The surface covered by the binder brought together helices, strands and loops of a phosphatidylserine decarboxylase from Pseudobutyrivibrio, and mixed charged side chains with hydrophobic ones. The binder was a nanobody of 112 residues, numbered here sequentially along its chain. All structures and binding effects were predicted by computation, and none was measured.

Target sequence, possibly a single domain of the enzyme: MSTLDFLYETKLGRIILRPLISKPISDFSGFLLDSKISKALIRPFAKNNNINLDDYILDDIGSFNDFFCRRIKPELRPVDLEENHLITPCDGLLKVILIKNGEVFPVKQSIFTIGDLLKDKELADSFEGGYCLVYRLCVNHYHRYSYFETGKKSQDVVIPGVYHTVRPIALEAGPVFVQNAREYTVIDTENFGKCVQMEVGAMLVGRIVNEEPMAKEVIRGSEKGHFEYGGSTIIVLVPPGRAVIDEQLLEASAKGEETPVVLGQQIGTTIS

Starting nanobody, the first working design: EVQLVESGGGLVQAGGSLRLSCVASGIGANLYHMAWYRQPPGNERDWVATIKGRITKYADSVKGRFTVSRDNAKNTLYLQMNSLEPEDTATYYCWDPRKKIWGQGTLVTVSS

The two are predicted to dock like this:
């Protein structure tokens, strides 16, 4: 039985897990990874995760968290600028899920409601029949993310929570997206309607760093923020009747498969 | 839990200067990445300045007049405000983007 298997699959393990996924432990881990000494972790981490350092701008890296939040050379993430294209806000592994009866099945053993996700029933109801786009960011992925579309964003809604891993073992054990610390903004878009872009934190540090917490006009492809060390998830909610998702993405998702995507990549279009 | 407390606000004449402080306290307090916002009377809270590591950024309306800095030994974030204008009148807040914590604010009034 692995350490993660014990923590997630047994009653005693779940008791021990509660403090490990807590905010104070996450904050302490972040403090250690902000230290100058943590720079020693950078080269082993990059090697073990097959991260090509030549892709990144590494000036002024003072800690492991600085490296984790590294900026990629902009020519390596061109943003699709076609107005009628739906694009991805981040690198990651995409699953596209139809919202039915206010519910989403990210894996076959687990269910959550959009109402529980947003803590706002009226907003959640507006997504019935729309899409829930789930982007899982692994530790080797680029962890800076952009606004997926142009529009007026609301003030960020911060929902406190815990910091479960977002690895499959945790998703199979429970509805971690509605338990984990998360924050979202509502983006009133011209082309895709009133959408949500949400960031979900995970184990260990689990920090979501959004640069613009207040309401403002935002531009597709402009940087929104980043995750600090740990696995992470981005969720985009699109109302019904506004987007056509690329057929190959829908086919993969129906088989329970995730599709690799990169920041700025087209994944669909407007209707008509 | 980490708490942020601003101080140093007050009444000042146009052209004057003030230095605001934001003291961070509690286990895990960390000033590596901090920001200043301001809320003019009857308006929304607007971004003023950000410090992350050694990098500082400023809103266009305050660039050249305001300076953000920190003293890690005192767990204190500063905003030095020079050449104040009546339009700078607002409640000033410090913001920790990592912990999602606002201070309670300090009022700055700039009279003409």
């Amino acid at each position: 039985m692995s350490t993660l298997d014990f923590l997630y699959e047994t009653k005693l393990g779940r008791i021990i897990l509660r403090p490990l996924i807590s905010k104070p432990i996450s904050d302490f881990s972040g403090f250690l990874l902000d230290s100058k000494i943590s720079k020693a972790l950078i080269r082993p981490f990059a090697k073990n995760n097959n991260i090509n350092l030549d892709d990144y701008i590494l000036d002024d890296i003072g800690s492991f968290n600085d490296f984790f939040c590294r900026r990629i050379k902009p020519e390596l993430r061109p943003v699709d600028l076609e107005e009628n294209h739906l694009i991805t806000p981040c690198d990651g592994l995409l699953k596209v899920i139809l919202i039915k009866n206010g519910e989403v099945f990210p894996v076959k053993q687990s269910i959550f409601t959009i109402g529980d996700l947003l803590k706002d029933k009226e907003l959640a109801d507006s997504f019935e029949g729309g899409y829930c786009l789930v982007y899982r960011l692994c530790v080797n992925h680029y962890h800076r993310y952009s606004y997926f579309e142009t529009g007026k964003k609301s003030q960020d809604v911060v929902i406190p929570g815990v910091y479960h891993t977002v690895r499959p073992i945790a998703l199979e054990a429970g509805p971690v997206f509605v338990q984990n610390a998360r924050e979202y903004t509502v983006i009133d878009t011209e082309n895709f309607g009133k959408c949500v872009q949400m960031e979900v934190g995970a184990m260990l540090v689990g920090r979501i760093v959004n640069e613009e917490p207040m309401a403002k006009e935002v531009i597709r492809g402009s940087e929104k923020g980043h995750f600090e060390y740990g696995g992470s998830t981005i969720i985009v909610l699109v109302p019904p009747g506004r987007a056509v998702i690329d057929e190959q993405l829908l086919e993969a998702s129906a088989k329970g498969e995730e599709t690799p995507v990169v920041l700025g990549q087209q994944i669909g279009t407007t209707i008509s | 839990e980490v708490q942020l407390v601003e101080s140093g606000g007050g009444l000042v004449q146009a052209g004057g200067s003030l230095r605001l402080s934001c003291v961070a306290s509690g286990i895990g307090a960390n000033l590596y990445h901090m920001a200043w916002y301001r809320q003019p009377p009857g308006n929304e809270r607007d971004w003023v300045a950000t410090i992350k590591g050694r990098i500082t950024k400023y809103a266009d309306s305050v660039k050249g007049r305001f300076t953000v800095s920190r003293d890690n030994a005192k767990n204190t974030l500063y905003l030095q405000m020079n050449s104040l204008e009546p339009e700078d009148t607002a409640t000033y807040y410090c913001w920790d983007p990592r912990k999602k914590i606002w201070g309670q604010g300090t009022l700055v009034t700039v009279s003409s």

The first trial combined Ile55Arg/Trp95Ile/Lys100His. In CDR2, Ile55 grazed the target's Asp60. In CDR3, Trp95 rested on the target's Pro213, while Lys100 lay against its Val158, formed a salt bridge with its Glu183 and hydrogen-bonded to its Ile208 backbone. Together, the replacements were predicted to compromise binding severely. No reliable pose emerged, and the loss could not be assigned to any one change.

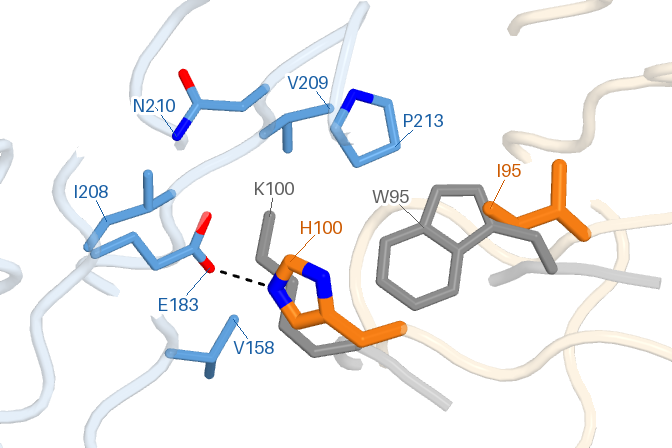
Lys100His and Trp95Ile near the target's Val158, Glu183, Ile208 and Pro213, with old side chains in gray, new ones in orange and target residues in blue. Each close-up shows one of several predicted models, with close polar atoms joined by dashes; some don't hold up in repeat predictions, and the text doesn't count them.

Trp95Ile was then tested alone, changing the side chain that met the target's Pro213. This sequence was predicted to bind far more loosely, again without a dependable pose. Proline stacks well against aromatic rings, and the smaller, branched isoleucine probably could not supply an equivalent surface.

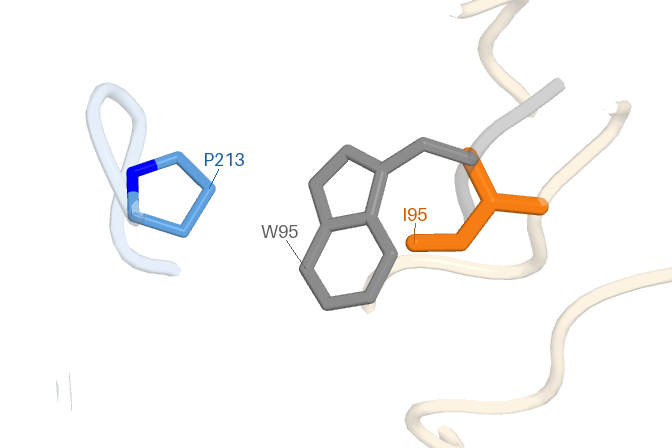
Trp95Ile beside the target's Pro213.

Asn30Ser altered a CDR1 residue that brushed the target's Phe31 and Asp34. When it was introduced, modelled binding remained essentially unchanged. Serine made no persistent contact, suggesting that asparagine had contributed little in this design.

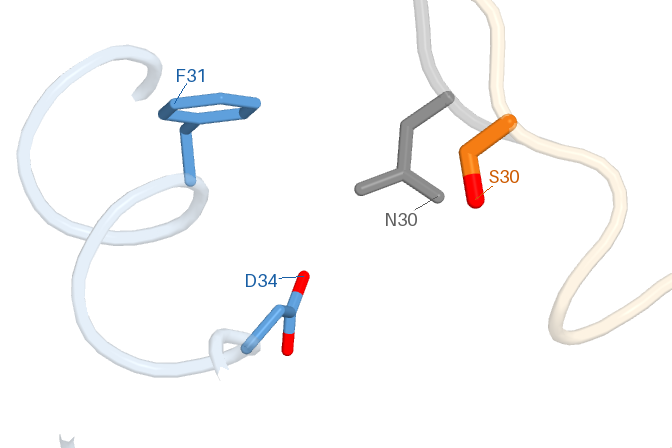
Asn30Ser near the target's Phe31 and Asp34.

Ile55Asp placed an acid where isoleucine had just reached the target's Asp60. The variant's predicted binding paralleled that of the working design. The negative charges now lay close together, but water may have screened their repulsion at this peripheral position.

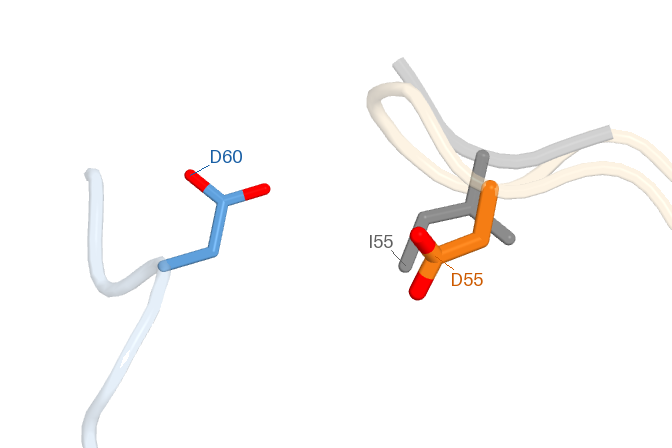
Ile55Asp beside the target's Asp60.

Arg98Met replaced a CDR3 arginine that formed salt bridges with the target's Asp34 and Glu228, despite lying against its like-charged Arg207. Compared with the working design, the variant ranked lower for predicted binding. Methionine nestled against the target's Arg207 and Val209, but this packing apparently could not compensate for the lost charge pairing.

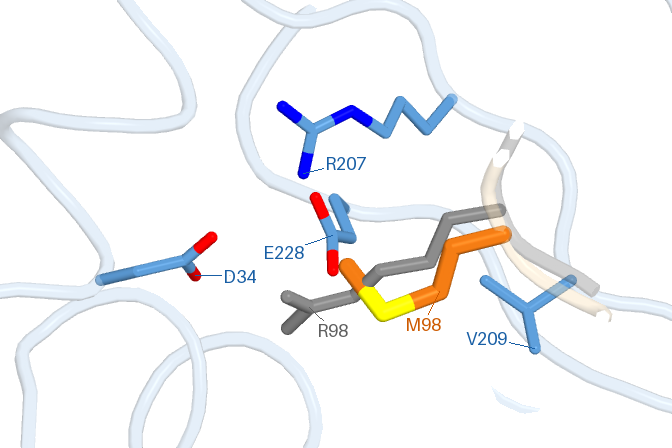
Arg98Met among the target's Asp34, Arg207, Val209 and Glu228.

Lys52Thr/Arg98Tyr/Lys100Tyr changed a CDR2 lysine near the target's Arg144, along with the CDR3 residues paired with its Asp34, Glu228 and Glu183. With these replacements, binding was expected to be greatly impaired. The variant had no trustworthy pose. Removing the charges that complemented the target's acids was a plausible cause, although tyrosine's bulk or the change at position 52 could also have mattered.

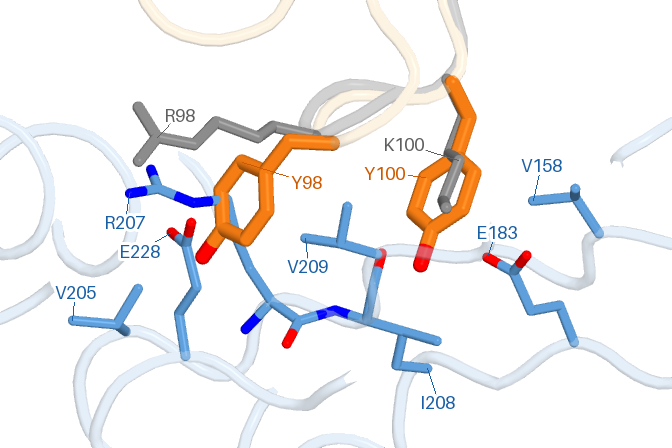
Arg98Tyr and Lys100Tyr laid onto the earlier design's pose, near the target's Val158, Glu183, Arg207 and Glu228.

Lys99Leu removed a CDR3 positive charge from the vicinity of the target's Arg207. The resulting sequence bound about as tightly in the prediction. Leucine only skimmed the target's Asp27. Elsewhere, the binder's Lys57 no longer lay near the target's Arg71, and its Lys100 lost contact with the target's Val158. Relieving like-charge neighbours thus seemed to bring no net benefit.

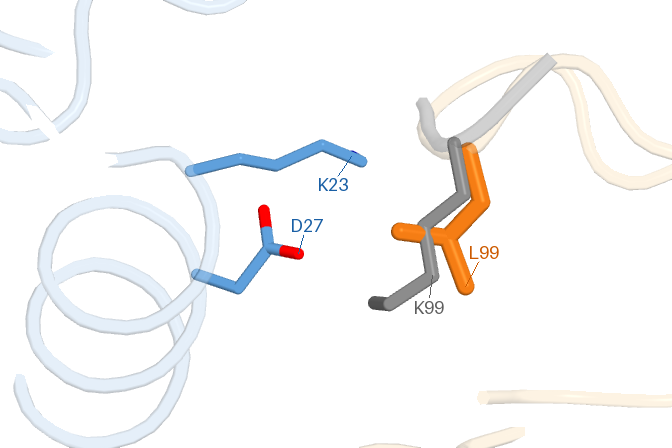
Lys99Leu near the target's Lys23 and Asp27.

Lys52Leu likewise exchanged a lysine for leucine, this time beside the target's Arg144. Once it was introduced, computed binding weakened. Leucine made only glancing contact with that arginine, and the contacts did not explain the loss, since an apparent repulsion had been removed.

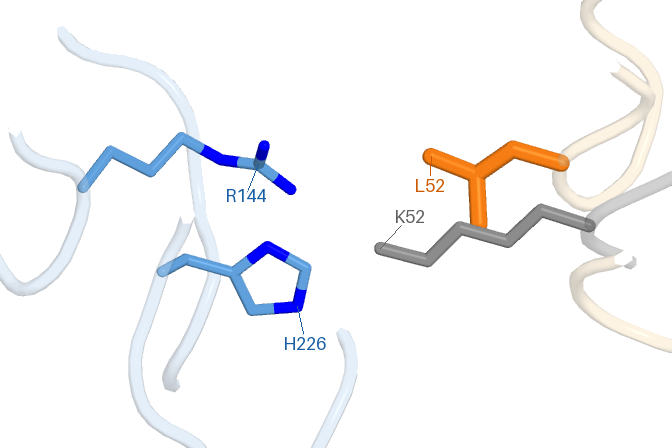
Lys52Leu near the target's Arg144 and His226.

Gly28Phe/Ala29Tyr/Lys99Asn enlarged two CDR1 residues that had no stable target contact and neutralized the lysine near the target's Arg207. The variant outperformed the working design in predicted binding and took its place. The binder's new Phe28 settled against Asp27 and Phe28 of a target helix, whereas Tyr29 made no steady contact and Asn99 only grazed the target's Arg207. Added aromatic packing was the likeliest explanation, although no trial isolated it.

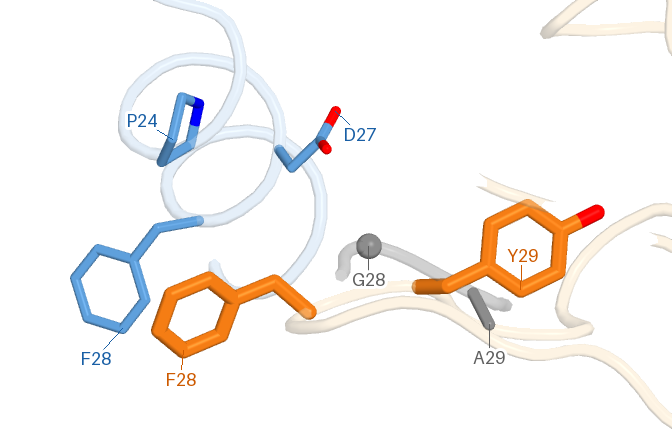
Gly28Phe and Ala29Tyr near the target's Pro24, Asp27 and Phe28.

Ile27Tyr/Lys52Ser/Arg98Leu changed a CDR1 residue in light contact with the target's Asp27, the lysine near its Arg144, and the arginine bridging its Asp34 and Glu228. Against the new working design, the variant ranked far lower for modelled binding. Tyr27 and Ser52 had no lasting contacts, and Leu98 retained only packing against the target's Arg207. The binder's His33 gained a hydrogen bond to the target's Glu228, and its Lys57 a salt bridge to the target's Glu211, but these apparently did not offset changes at positions 52 and 98, each already sensitive when altered alone.

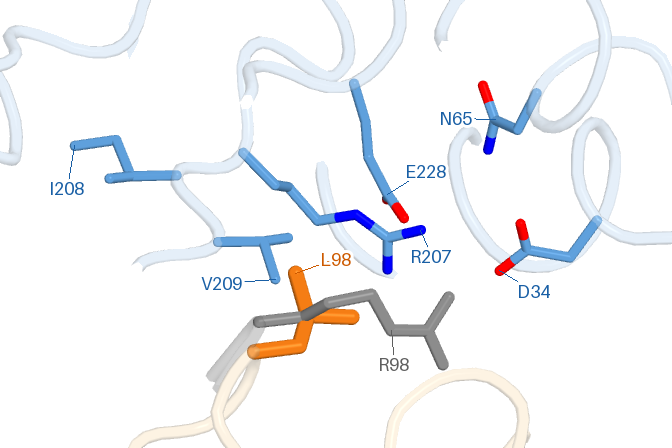
Arg98Leu among the target's Asp34, Arg207, Val209 and Glu228.

Tyr32Lys replaced a CDR1 tyrosine that hydrogen-bonded to the target's Asp66. The replacement was predicted to improve binding and was carried forward. Lysine formed salt bridges with the target's Asp34 and Asp66 and a hydrogen bond with its Ser63, so a flexible, positive side chain probably suited this acidic patch better than a neutral hydroxyl. The binder's Lys52 also now paired with the target's Glu211, while approaching its like-charged Arg71.

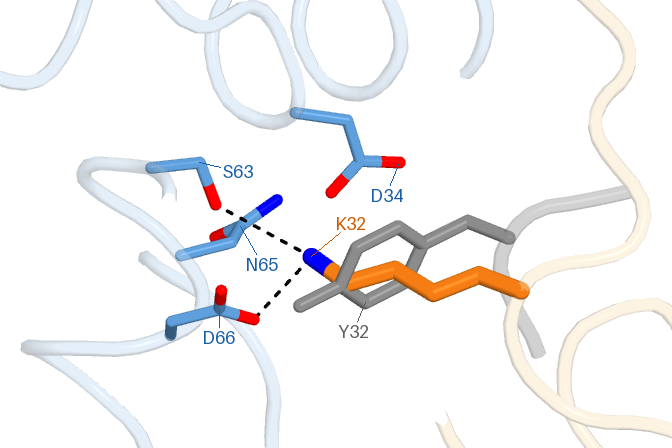
Tyr32Lys among the target's Asp34, Ser63, Asn65 and Asp66.

Asn30Arg revisited an asparagine that by now hydrogen-bonded to the target's Asp34. The sequence containing it was predicted to bind with much the same tightness, and was not retained. Arginine lay along the target's Phe31, Asp34 and Ser35 and hydrogen-bonded to the Phe31 backbone, but the binder's Lys32 lost its bond to the target's Ser63. Gains and losses may have cancelled.

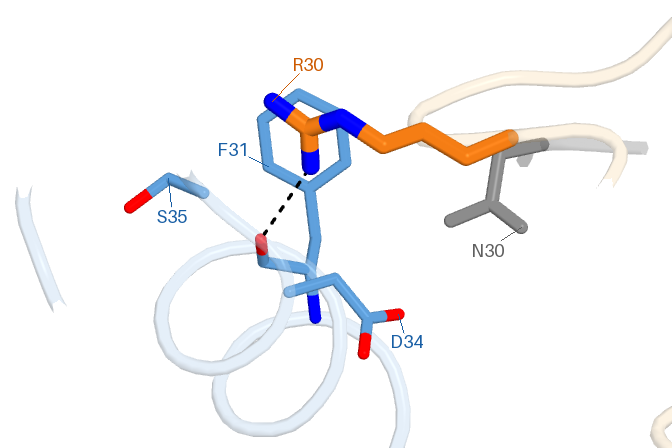
Asn30Arg beside the target's Phe31, Asp34 and Ser35.

Phe28Ile/Pro97Asn/Lys100Ser altered the phenylalanine resting on the target's Phe28 and Phe31, the CDR3 proline against its Val209, and the lysine engaging its Glu183 and Ile208. When these were introduced, predicted binding declined. Ile28 scarcely reached the target's Phe31, Asn97 hydrogen-bonded to its Asn210 backbone, and Ser100 kept only a hydrogen bond to its Glu183. The binder's Asn30 and Lys32 also lost their bonds to the target's Asp34, and Lys32 its bond to the target's Ser63. The new polar contacts seemed a poor exchange for packing and salt bridges.

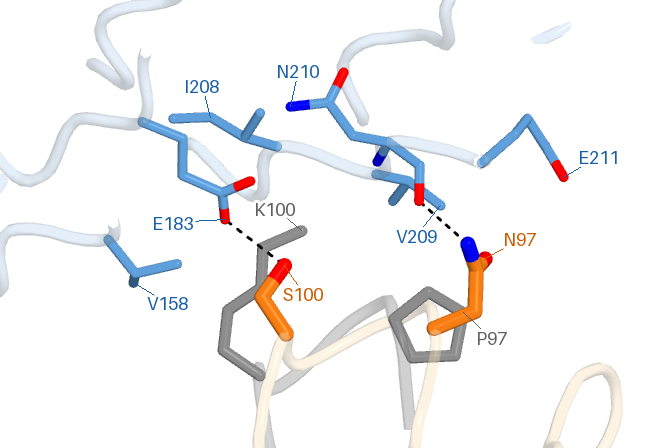
Lys100Ser and Pro97Asn near the target's Glu183, Ile208, Val209 and Asn210.

Trp95Phe/Pro97Val/Arg98Glu changed the CDR3 residues that met the target's Pro213, its Val209, and its Asp34 and Glu228, respectively. The variant's computed binding fell far short of the working design's. Phe95 still rested on the target's Pro213, and Val97 met its Glu211. Glu98 formed a salt bridge with the target's Arg207 but confronted the negative charges of its Asp34 and Glu228. The binder's Asn30 hydrogen bond and Lys52 salt bridge also disappeared. Charge reversal was a likely contributor, though it was not tested alone.

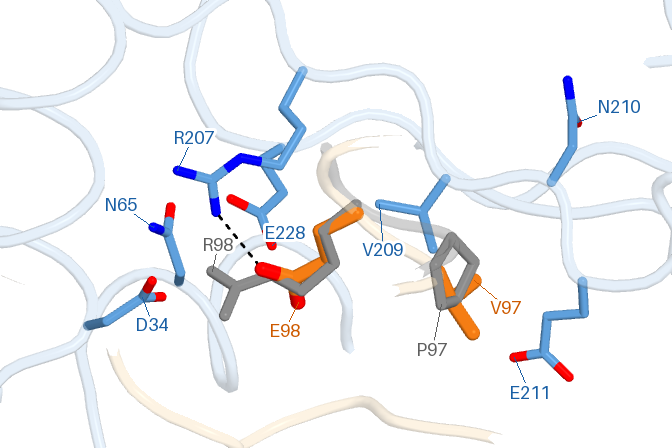
Arg98Glu and Pro97Val near the target's Asp34, Arg207, Val209, Glu211 and Glu228.

Phe28Gly/Tyr29Ala/Asn99Arg restored two original CDR1 residues and returned a positive charge to position 99. Beforehand, the binder's Phe28 lay against the target's Phe28 and Phe31, Tyr29 brushed the target's Phe31, and Asn99 grazed its Lys23 and Arg207. Relative to the working design, the variant ranked lower for predicted binding. None of the new residues held a steady contact. The binder's His33 and Lys52 gained packing on the target's Glu211, but Asn30 and Lys32 lost their bonds to the target's Asp34, and Lys32 its bond to the target's Ser63. The aromatic residues may therefore have helped hold CDR1 in place.

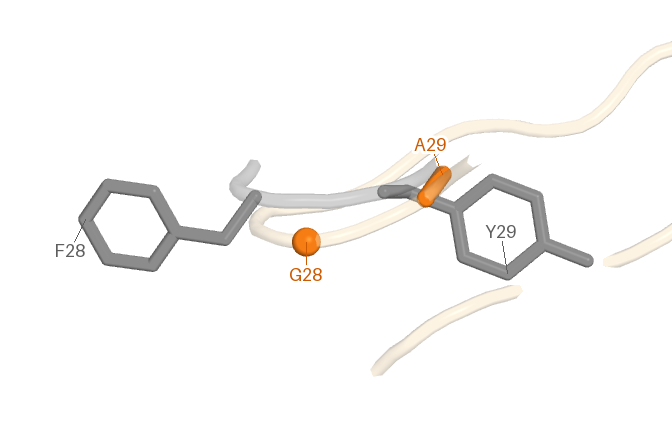
Phe28Gly and Tyr29Ala, with the old binder laid onto the new pose and no target residue close enough to be drawn.

The best design overall carried Gly28Phe/Ala29Tyr/Tyr32Lys/Lys99Asn. It was predicted to bind far better than the starting nanobody, although its interface was modelled with only moderate confidence.

Final sequence: EVQLVESGGGLVQAGGSLRLSCVASGIFYNLKHMAWYRQPPGNERDWVATIKGRITKYADSVKGRFTVSRDNAKNTLYLQMNSLEPEDTATYYCWDPRNKIWGQGTLVTVSS

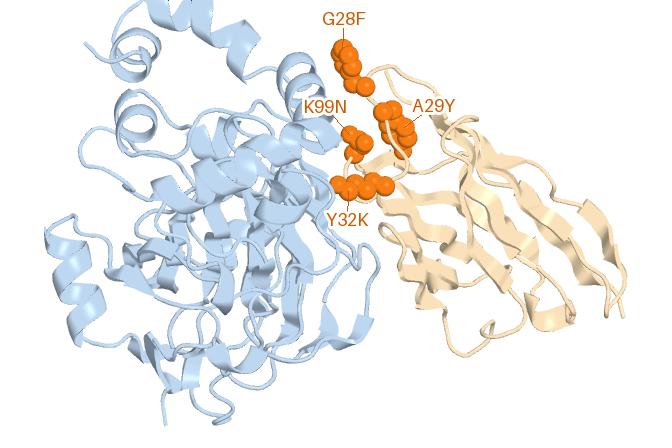
The final complex, with the target in pale blue, the binder in pale orange and side chains that differ from the start as orange spheres.

The predictions favored a binder that offered positive side chains to the target's acids: Lys32 to Asp34 and Asp66, Arg98 to Asp34 and Glu228, Lys52 to Glu211 and, on evidence from combined replacements only, Lys100 to Glu183. They also favored tryptophan at position 95 against the target's Pro213, where the framework residues Tyr37, Arg45 and Trp102 completed a cover over the target's Pro213 and Met214. An aromatic ring at position 28 appeared to suit the target's Phe28 and Phe31, though it too was never tested alone. Positions 30, 55 and 99 tolerated the single replacements tried. The changes to avoid, by these predictions, were isoleucine at position 95 and removal of the positive charge at 52 or 98, even where a nearby target arginine made that charge look unfavorable.